Our target was a response regulator from Nostocaceae, with this sequence: MVDTRIFIVEDEILVAREIEGHLHSLGYHVVGIAASGETALEQIAELQPNLVLVDIVLKGEQDGIAVAQQVRDRFDIPVVYLTAYVDAPTLERAKRTYPFGYILKPGLFHSKKLLKCV

Our starting design was a minibinder of 88 residues: QNSNRKEIMFAAYPIDMLMFAEYEGEDKEEALEMIKEAMEGGPESMLELYKKMLEMMEEEVDEDDEQEQILLEMFKDTLENFEEAASQ

Predicted starting complex, target first:
């Protein structure tokens, strides 16, 4: 089986750590976490992960979609977006980077099912 | 080469399904076991489980809520890309 080494780009550290915890439960390896696009690109070049999770909405000069494009263009590493609610133009921008998929950030999806909690 | 990339490509599904199960208040141990079994079954097993997740989402999202419909479109688009990859 392929050894999946994952890098996370997310500016909310608690969100990033929660996602990391889920990945560990599934048997994956998180090789790094960065809170900004520039730091992420530097560390990705050094660590050479084989999958990158990127928050669509990042603080700083580069948004998550711009970061994802560079990850694909510079390193040929697949990207999955960490997503919240976005508008249609943002979705169209994201689609043009040909991501592997989208992951819901904690606390965003449909609250109806939360009533099932014990 | 392409099959290796395909396996990496399918790494995203387990994460998303586990997050969805946790968000829905499902038994984490049961969800994790189901997801891990699908992972061992390969891309077709993963696609089947992901489709079941999408069916649940589709039944629960508000047809009149633009934001929920955009999210559903994101996951349907992801599935279409992975179905194409799995068929190669």
């Amino acid at each position: 089986m392929v050894d999946t080494r994952i890098f996370i780009v997310e500016d909310e550290i608690l969100v990033a750590r929660e996602i990391e915890g889920h990945l560990h439960s599934l048997g994956y390896h998180v090789v790094g976490i960065a809170a900004s696009g520039e730091t992420a690109l530097e560390q990705i070049a050094e660590l050479q992960p084989n999958l990158v999770l990127v928050d669509i909405v990042l603080k700083g000069e580069q948004d998550g979609i711009a970061v994802a494009q560079q990850v694909r263009d510079r390193f040929d590493i697949p990207v999955v977006y960490l997503t919240a609610y976005v508008d249609a133009p943002t979705l169209e921008r994201a689609k043009r980077t040909y991501p592997f998929g989208y992951i819901l950030k904690p606390g965003l999806f449909h609250s109806k099912k939360l009533l099932k909690c014990v | 080469q392409n099959s290796n990339r395909k396996e990496i490509m399918f790494a995203a599904y387990p994460i998303d399904m586990l997050m969805f199960a946790e968000y829905e208040g499902e038994d984490k141990e049961e969800a994790l076991e189901m997801i891990k079994e699908a992972m061992e079954g390969g891309p077709e097993s993963m696609l089947e489980l992901y489709k079941k997740m999408l069916e649940m989402m589709e039944e629960e999202v508000d047809e009149d809520d633009e934001q929920e419909q955009i999210l559903l479109e994101m996951f349907k688009d992801t599935l279409e890309n992975f179905e194409e990859a799995a068929s190669q």

The site centred on hydrophobic strand residues of the target, including Leu51, Val80, Tyr102, Ile103 and Leu104. The binder's first helix lay across these strands and against the target helix bearing His22, Leu23 and Leu26, which its second helix also touched. Its fourth helix reached the target's Thr83 to Lys95 stretch.

Every structure and every effect on binding here was computed, and none was measured. Each mutant was made from the best design so far, which we'll call the parent, and its edits were carried forward only if it beat that parent.

## Mutant 1: M9L, I35L, I70E

The mutant carrying M9L, I35L and I70E was predicted to associate less readily than the parent. Binder Met9 had rested on target Phe100, Ile35 had grazed target Leu26, and Ile70 had covered target Val86, Asp87 and Ala88. A glutamate beside that aspartate might be repelled, but the mutant could not be placed reliably on the target, so no new contacts tell us which edit mattered.

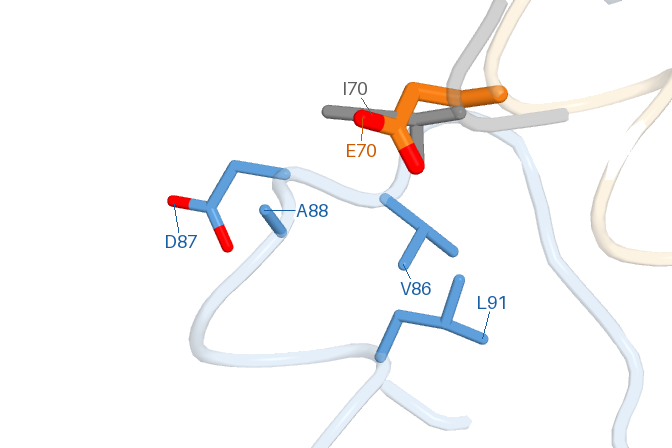
I70E near target Val86, Asp87, Ala88 and Leu91, with the old side chain gray, the new one orange and target residues blue. Only one of the repeated predictions is pictured each time, with dashes for its possible hydrogen bonds; the text follows the consensus of the predictions, so the two can differ.

## Mutant 2: M74N

Benchmarked against the parent, the M74N mutant ranked lower for predicted binding. Met74, on the binder's fourth helix, had nestled among target Thr83, Val86, Leu91 and Tyr102. Asparagine reached only the tyrosine, and binder Ile70 and Glu73 lost some packing too. A short, polar side chain probably suited this largely nonpolar pocket poorly.

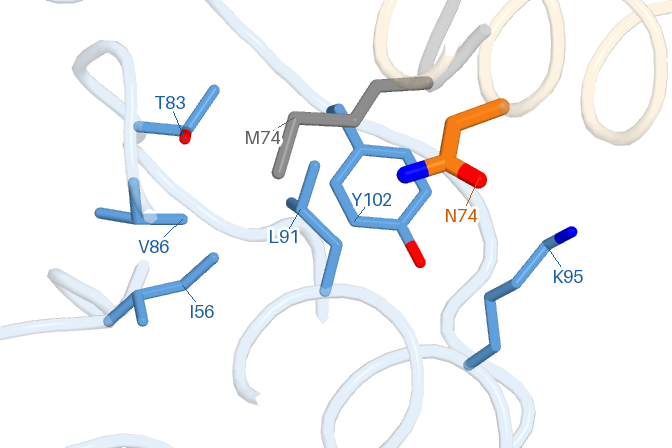
M74N among target Thr83, Val86, Leu91 and Tyr102.

## Mutant 3: I35V, E60D, M74L

With I35V, E60D and M74L included, the binder was expected to track the parent closely. Its Val35 still grazed target Leu26, while Asp60 gave up a faint touch on target Lys112. Leucine at 74 missed target Val86 but kept Thr83, Leu91 and Tyr102. Set beside the asparagine result, this suggests that the pocket needed hydrophobic bulk more than methionine itself.

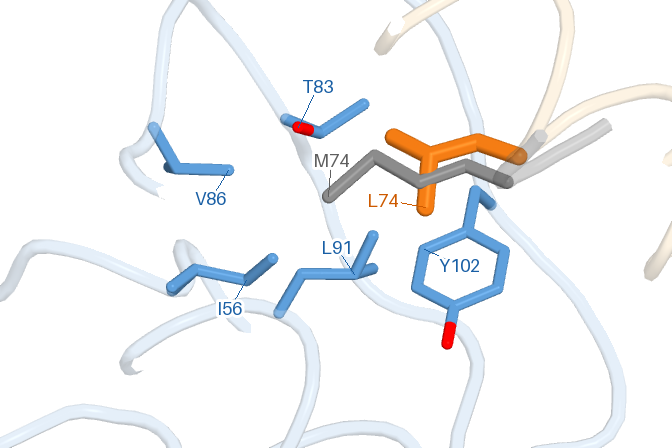
M74L among target Thr83, Val86, Leu91 and Tyr102.

## Mutant 4: E60R

The E60R mutant was modelled as associating about as readily as the parent. This position on the binder's third helix traded a glancing contact with target Lys112 for one with Phe109. It was probably too peripheral for even a charge reversal to matter.

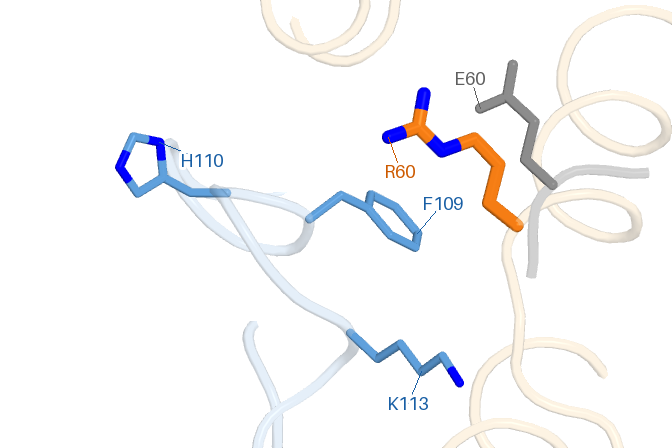
E60R near target Phe109, His110 and Lys113.

## Mutant 5: I15L

Set against the parent, the I15L mutant ranked far higher for predicted binding, and it became the new parent. Ile15, on the binder's first helix, had touched target Leu23, Leu26 and Ile103. Leucine kept Leu23 and Ile103, and binder Tyr23 gained a contact with target Leu104. Moving the side chain's branch away from the backbone may have eased the fit between the target's helix and strand, and leucine generally suits helices better. The contacts alone don't explain so large a gain.

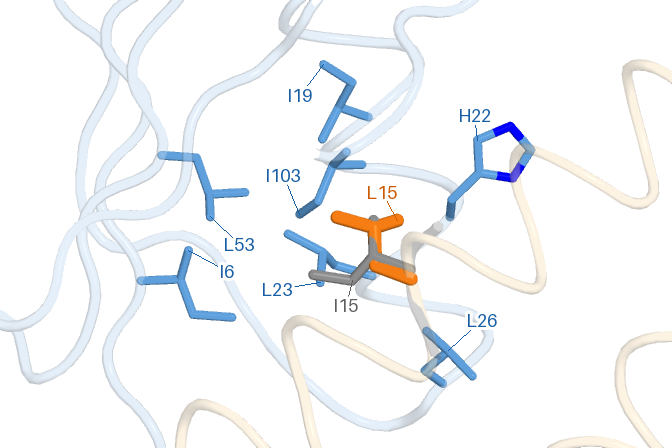
I15L among target Ile19, His22, Leu23, Leu26 and Ile103.

## Mutant 6: Y23D

With Y23D in place, the binder was expected to underperform its new parent. Tyr23, late in the binder's first helix, had lain against target Leu104 and Phe109. Aspartate instead made hydrogen bonds to the target backbone at Gly107, Leu108 and Phe109. These apparently did not repay the loss of the ring's packing and the cost of stripping water from a charge.

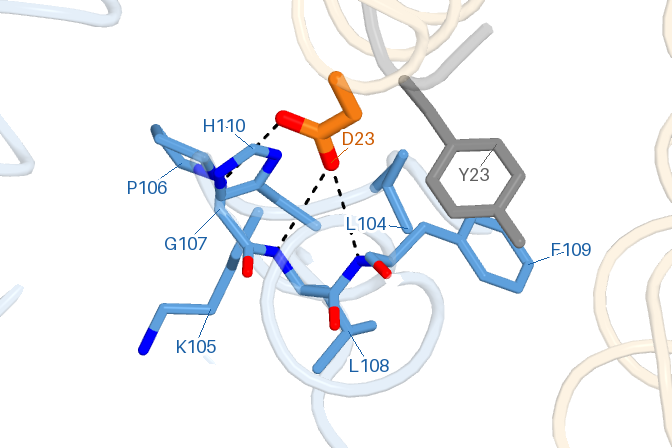
Y23D beside target Leu104, Gly107, Leu108 and Phe109.

## Mutant 7: I8V, E24Q, L71N

The mutant combining I8V, E24Q and L71N was predicted to associate more readily than the parent, so all three edits joined I15L in the next parent. Binder Val8 kept isoleucine's contacts with target Pro78 and Phe100, and Gln24 picked up a light touch on target Leu114. Binder Asn71 held target Leu104 but let go of Leu108 and Phe109. Elsewhere, binder Leu15 and Met19 gained contacts with target His22 and Ile19, respectively. The first helix may have settled better, though we cannot credit any single edit.

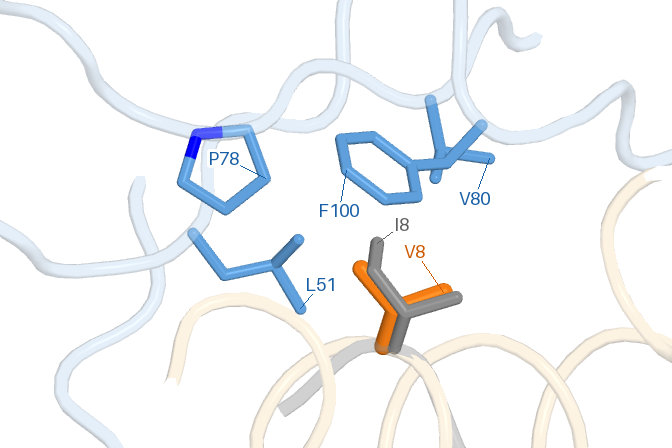
I8V near target Leu51, Pro78, Val80 and Phe100.

## Mutant 8: M9L, F10M, A12T

Compared with that parent, the mutant with M9L, F10M and A12T ranked far lower for predicted binding. Binder Phe10 had packed against target Val2 and made a backbone hydrogen bond to Tyr28, whereas methionine merely brushed Tyr28. Position 9, previously without a steady partner, now met target Pro78 and Phe100, and position 12 moved from target Leu51 to Val80, Phe100 and Ile103. Losing the ring or crowding the alanine's place could each have hurt.

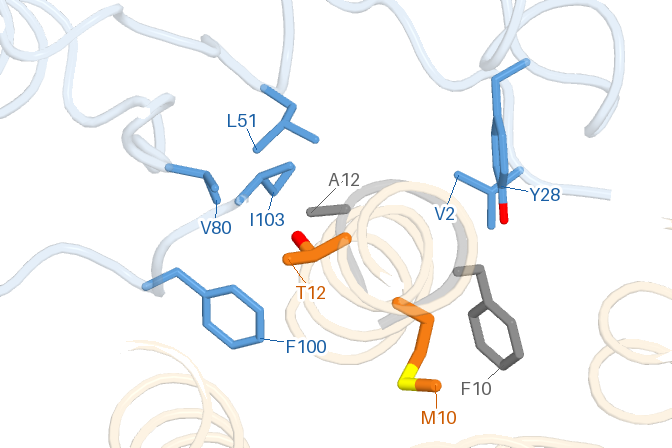
A12T and F10M with target Val2, Tyr28, Leu51, Val80, Phe100 and Ile103.

## Mutant 9: M19I, Y23D, E60Q

As long as it carried M19I, Y23D and E60Q, the binder was expected to fall far short of the parent. Its Met19 had spanned target Ile19, His22, Ile103, Lys105 and Pro106, but isoleucine kept only Pro106. Position 23 exchanged target Leu104 for faint contacts around Gly107, and position 60 lost its light touch on target Lys113. Thinner packing along the first helix was the likely cause.

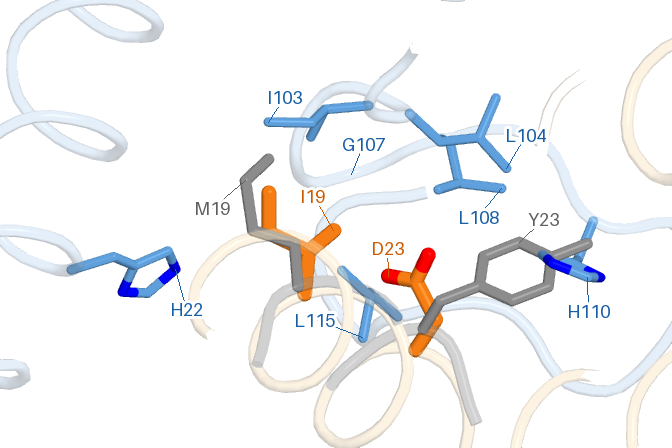
M19I and Y23D near target His22, Ile103, Leu104 and Gly107.

## Mutant 10: D16Q

The D16Q mutant was predicted to associate far less readily than the parent. Asp16, in the binder's first helix, had leaned on target Ile103. Glutamine kept that contact and added a hydrogen bond to the backbone of target Leu104, so the local contacts don't explain the drop. Further away, binder Glu7 left target Thr4 and Asn50, hinting that the longer side chain disturbed the seating of the helix.

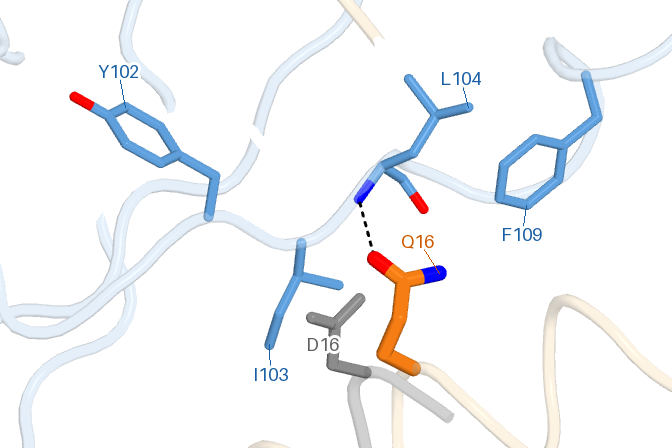
D16Q beside target Tyr102, Ile103 and Leu104.

## Mutant 11: M19I

Benchmarked against the parent, M19I alone ranked far lower for computed binding. Isoleucine touched target His22 and Pro106 but lost the target's Ile19, Ile103 and Lys105. Methionine's long, flexible chain seems to have bridged a gap that a shorter, branched one could not. Hydrophobicity alone was not enough here.

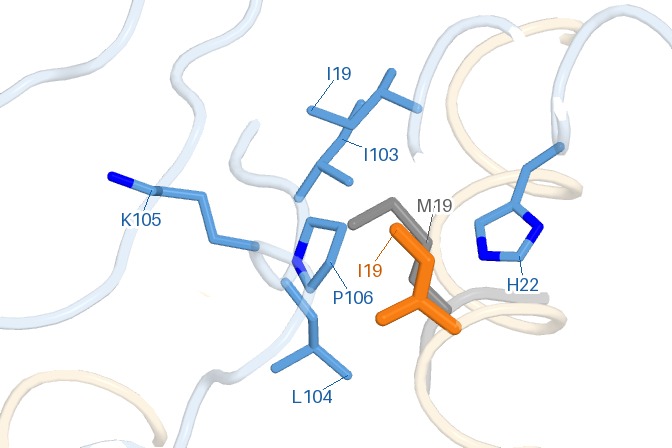
M19I among target Ile19, His22, Ile103, Lys105 and Pro106.

## Mutant 12: F20Y, Y23D, E60Q

With F20Y, Y23D and E60Q included, the binder was expected to underperform the parent by a wide margin. Its Tyr20 reached target Phe109, where phenylalanine had made no lasting contact. Binder Asp23 gave up target Leu104 for a hydrogen bond to the Gly107 backbone, and position 60 no longer grazed target Lys113. Whatever the new aromatic contact offered, it did not rescue the combination.

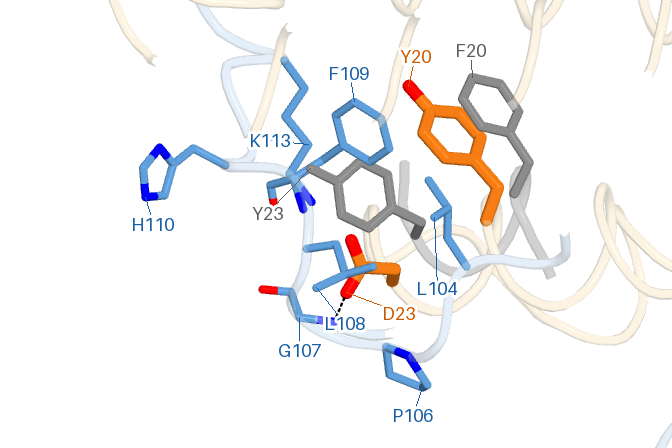
Y23D and F20Y beside target Leu104, Gly107 and Phe109.

## Mutant 13: E22I

The E22I mutant was modelled as associating far less readily than the parent. Glu22, on the binder's first helix, had sat near the like charge of target Glu18, but it had also made a hydrogen bond to target His22. Isoleucine removed both, and only skimmed the histidine. Although binder Lys28 took up a bond to His22, the original pairing was apparently worth more than relief from repulsion.

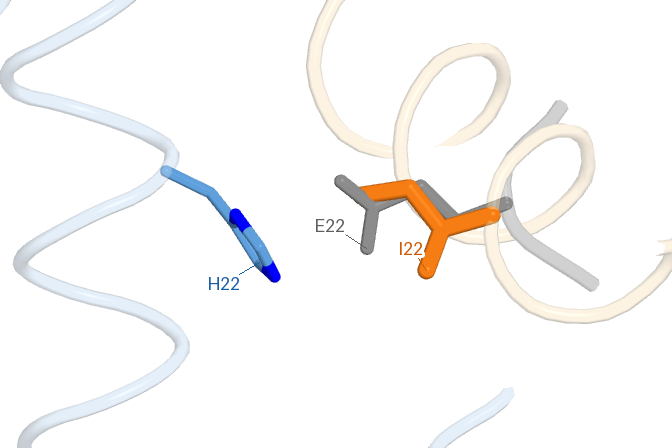
E22I beside target His22.

## Mutant 14: Y23D

Against the current parent, Y23D alone ranked far lower for predicted binding. Aspartate touched target Pro106 and bonded to the backbone of Gly107 and Phe109, but tyrosine's packing against target Leu104 was gone. This edit had now hurt in two parents, suggesting that the ring mattered more than those hydrogen bonds.

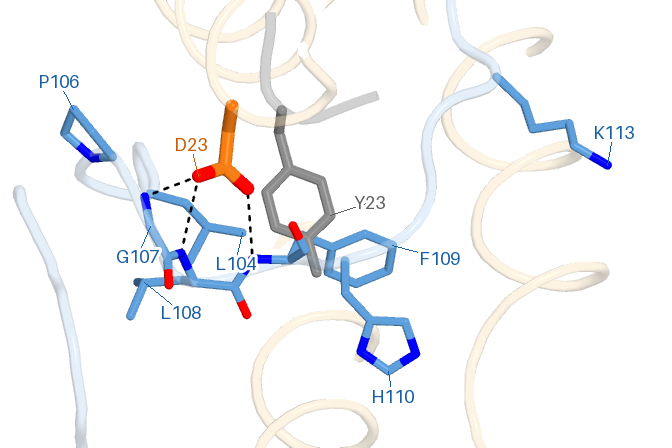
Y23D near target Leu104, Pro106, Gly107 and Phe109.

## Mutant 15: E60Q

Carrying only E60Q, the binder was expected to keep pace with the parent. It lost just a marginal contact with target Lys113. The large losses in mutants 9 and 12 therefore probably came from their other edits.

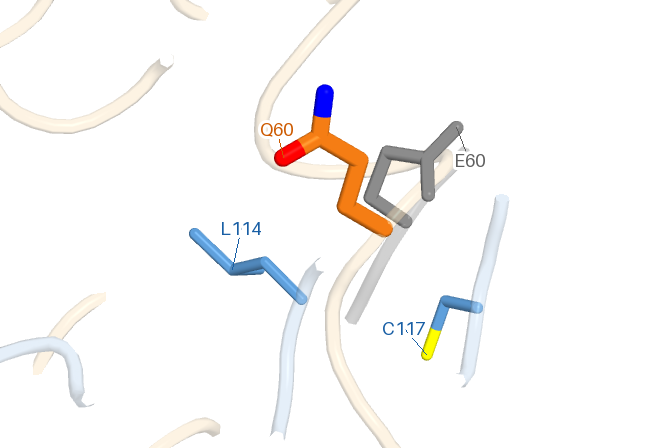
E60Q with target Leu114 and Cys117.

## Mutant 16: P14A

The P14A mutant was predicted to associate less readily than the parent. Both residues touched target Leu26, but further along the first helix, binder Val8 slid from target Pro78 toward Asn50 and Leu51. Alanine is usually the better helix former, yet here proline may have given the helix a shape that suited the target.

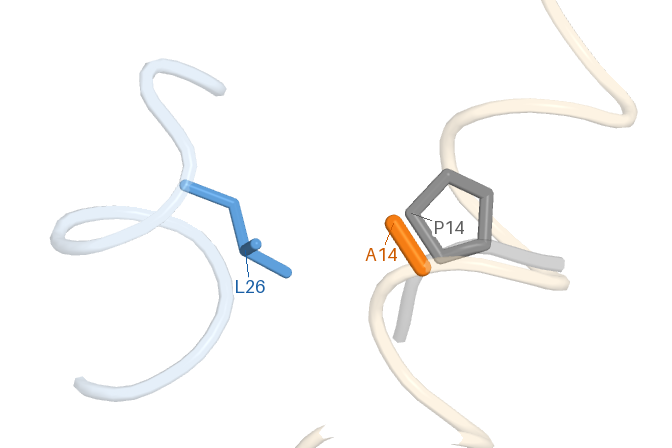
P14A beside target Leu26.

## Mutant 17: I35V

Set against the parent, the I35V mutant ranked about equally for predicted binding. Either side chain, on the binder's second helix, only grazed target Leu26, which may be why trimming it mattered little. Binder Met19 lost its contact with target Lys105 at no evident cost.

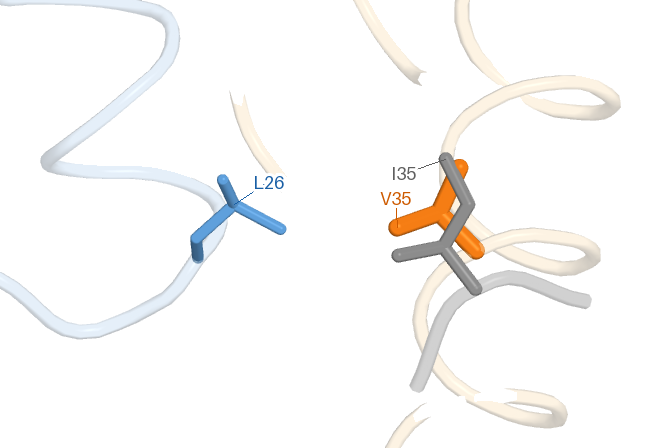
I35V near target Leu26.

## Mutant 18: E7K

With E7K included, the binder was expected to trail the parent. Glu7, early in the binder's first helix, had rested against target Thr4 and Asn50, whereas lysine turned to target Val2. Glutamate may have suited that polar patch better, though no lost salt bridge accounts for the preference.

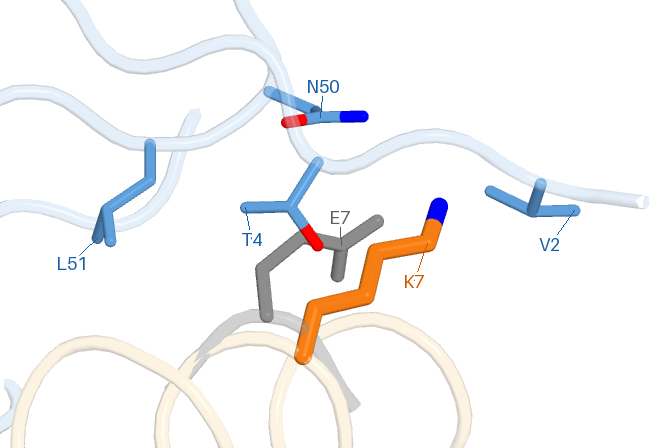
E7K near target Val2, Thr4 and Asn50.

## Mutant 19: L18A, I70Q, E73H

The mutant with L18A, I70Q and E73H was predicted to associate far less readily than the parent. Binder Ala18 lost leucine's hold on target His22 and Leu26. Position 70 traded packing on target Val86, Asp87 and Ala88 for Tyr85, Leu91 and a hydrogen bond to the Val86 backbone. Binder His73 left target Leu91 and replaced a salt bridge to target Lys95 with a hydrogen bond. The whole binder also shifted, so the damage cannot be divided among the edits.

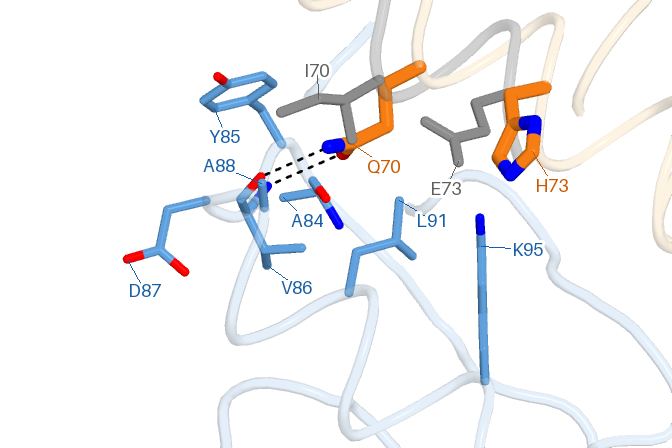
I70Q and E73H near target Tyr85, Val86, Leu91 and Lys95.

## The design and its interface

The best design overall was mutant 7, carrying I8V, I15L, E24Q and L71N. Its predicted binding was far better than the starting design's, and its interface was modelled with confidence.

Here is its sequence: QNSNRKEVMFAAYPLDMLMFAEYQGEDKEEALEMIKEAMEGGPESMLELYKKMLEMMEEEVDEDDEQEQINLEMFKDTLENFEEAASQ

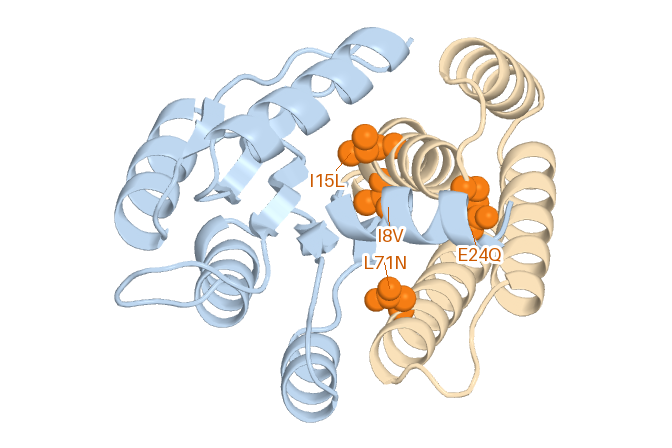
The whole final complex, with the target pale blue, the binder pale orange and side chains that differ from the start as orange spheres.

So what does this target want from a binder? The predictions favor a closely fitted first helix. They prefer leucine at 15, against target Leu23 and Ile103; a long, flexible methionine at 19, bridging the target's helix and strand; and tyrosine at 23, against target Leu104. They also favor keeping binder Glu22 for its hydrogen bond to target His22, along with binder Glu7, Pro14 and Asp16.

On the fourth helix, they favor a sizeable hydrophobic residue at 74, with methionine or leucine apparently serving. Binder Phe10, Leu18, Ile70 and Glu73 look worth keeping too, though each was changed only alongside other edits. Positions 35 and 60 tolerated modest changes, and 60 even a charge reversal.

The predictions argue against isoleucine at 15, 19 or 22, asparagine at 74 and aspartate at 23. At this site, side chains of similar chemistry were not always interchangeable, and new hydrogen bonds did not make up for lost packing.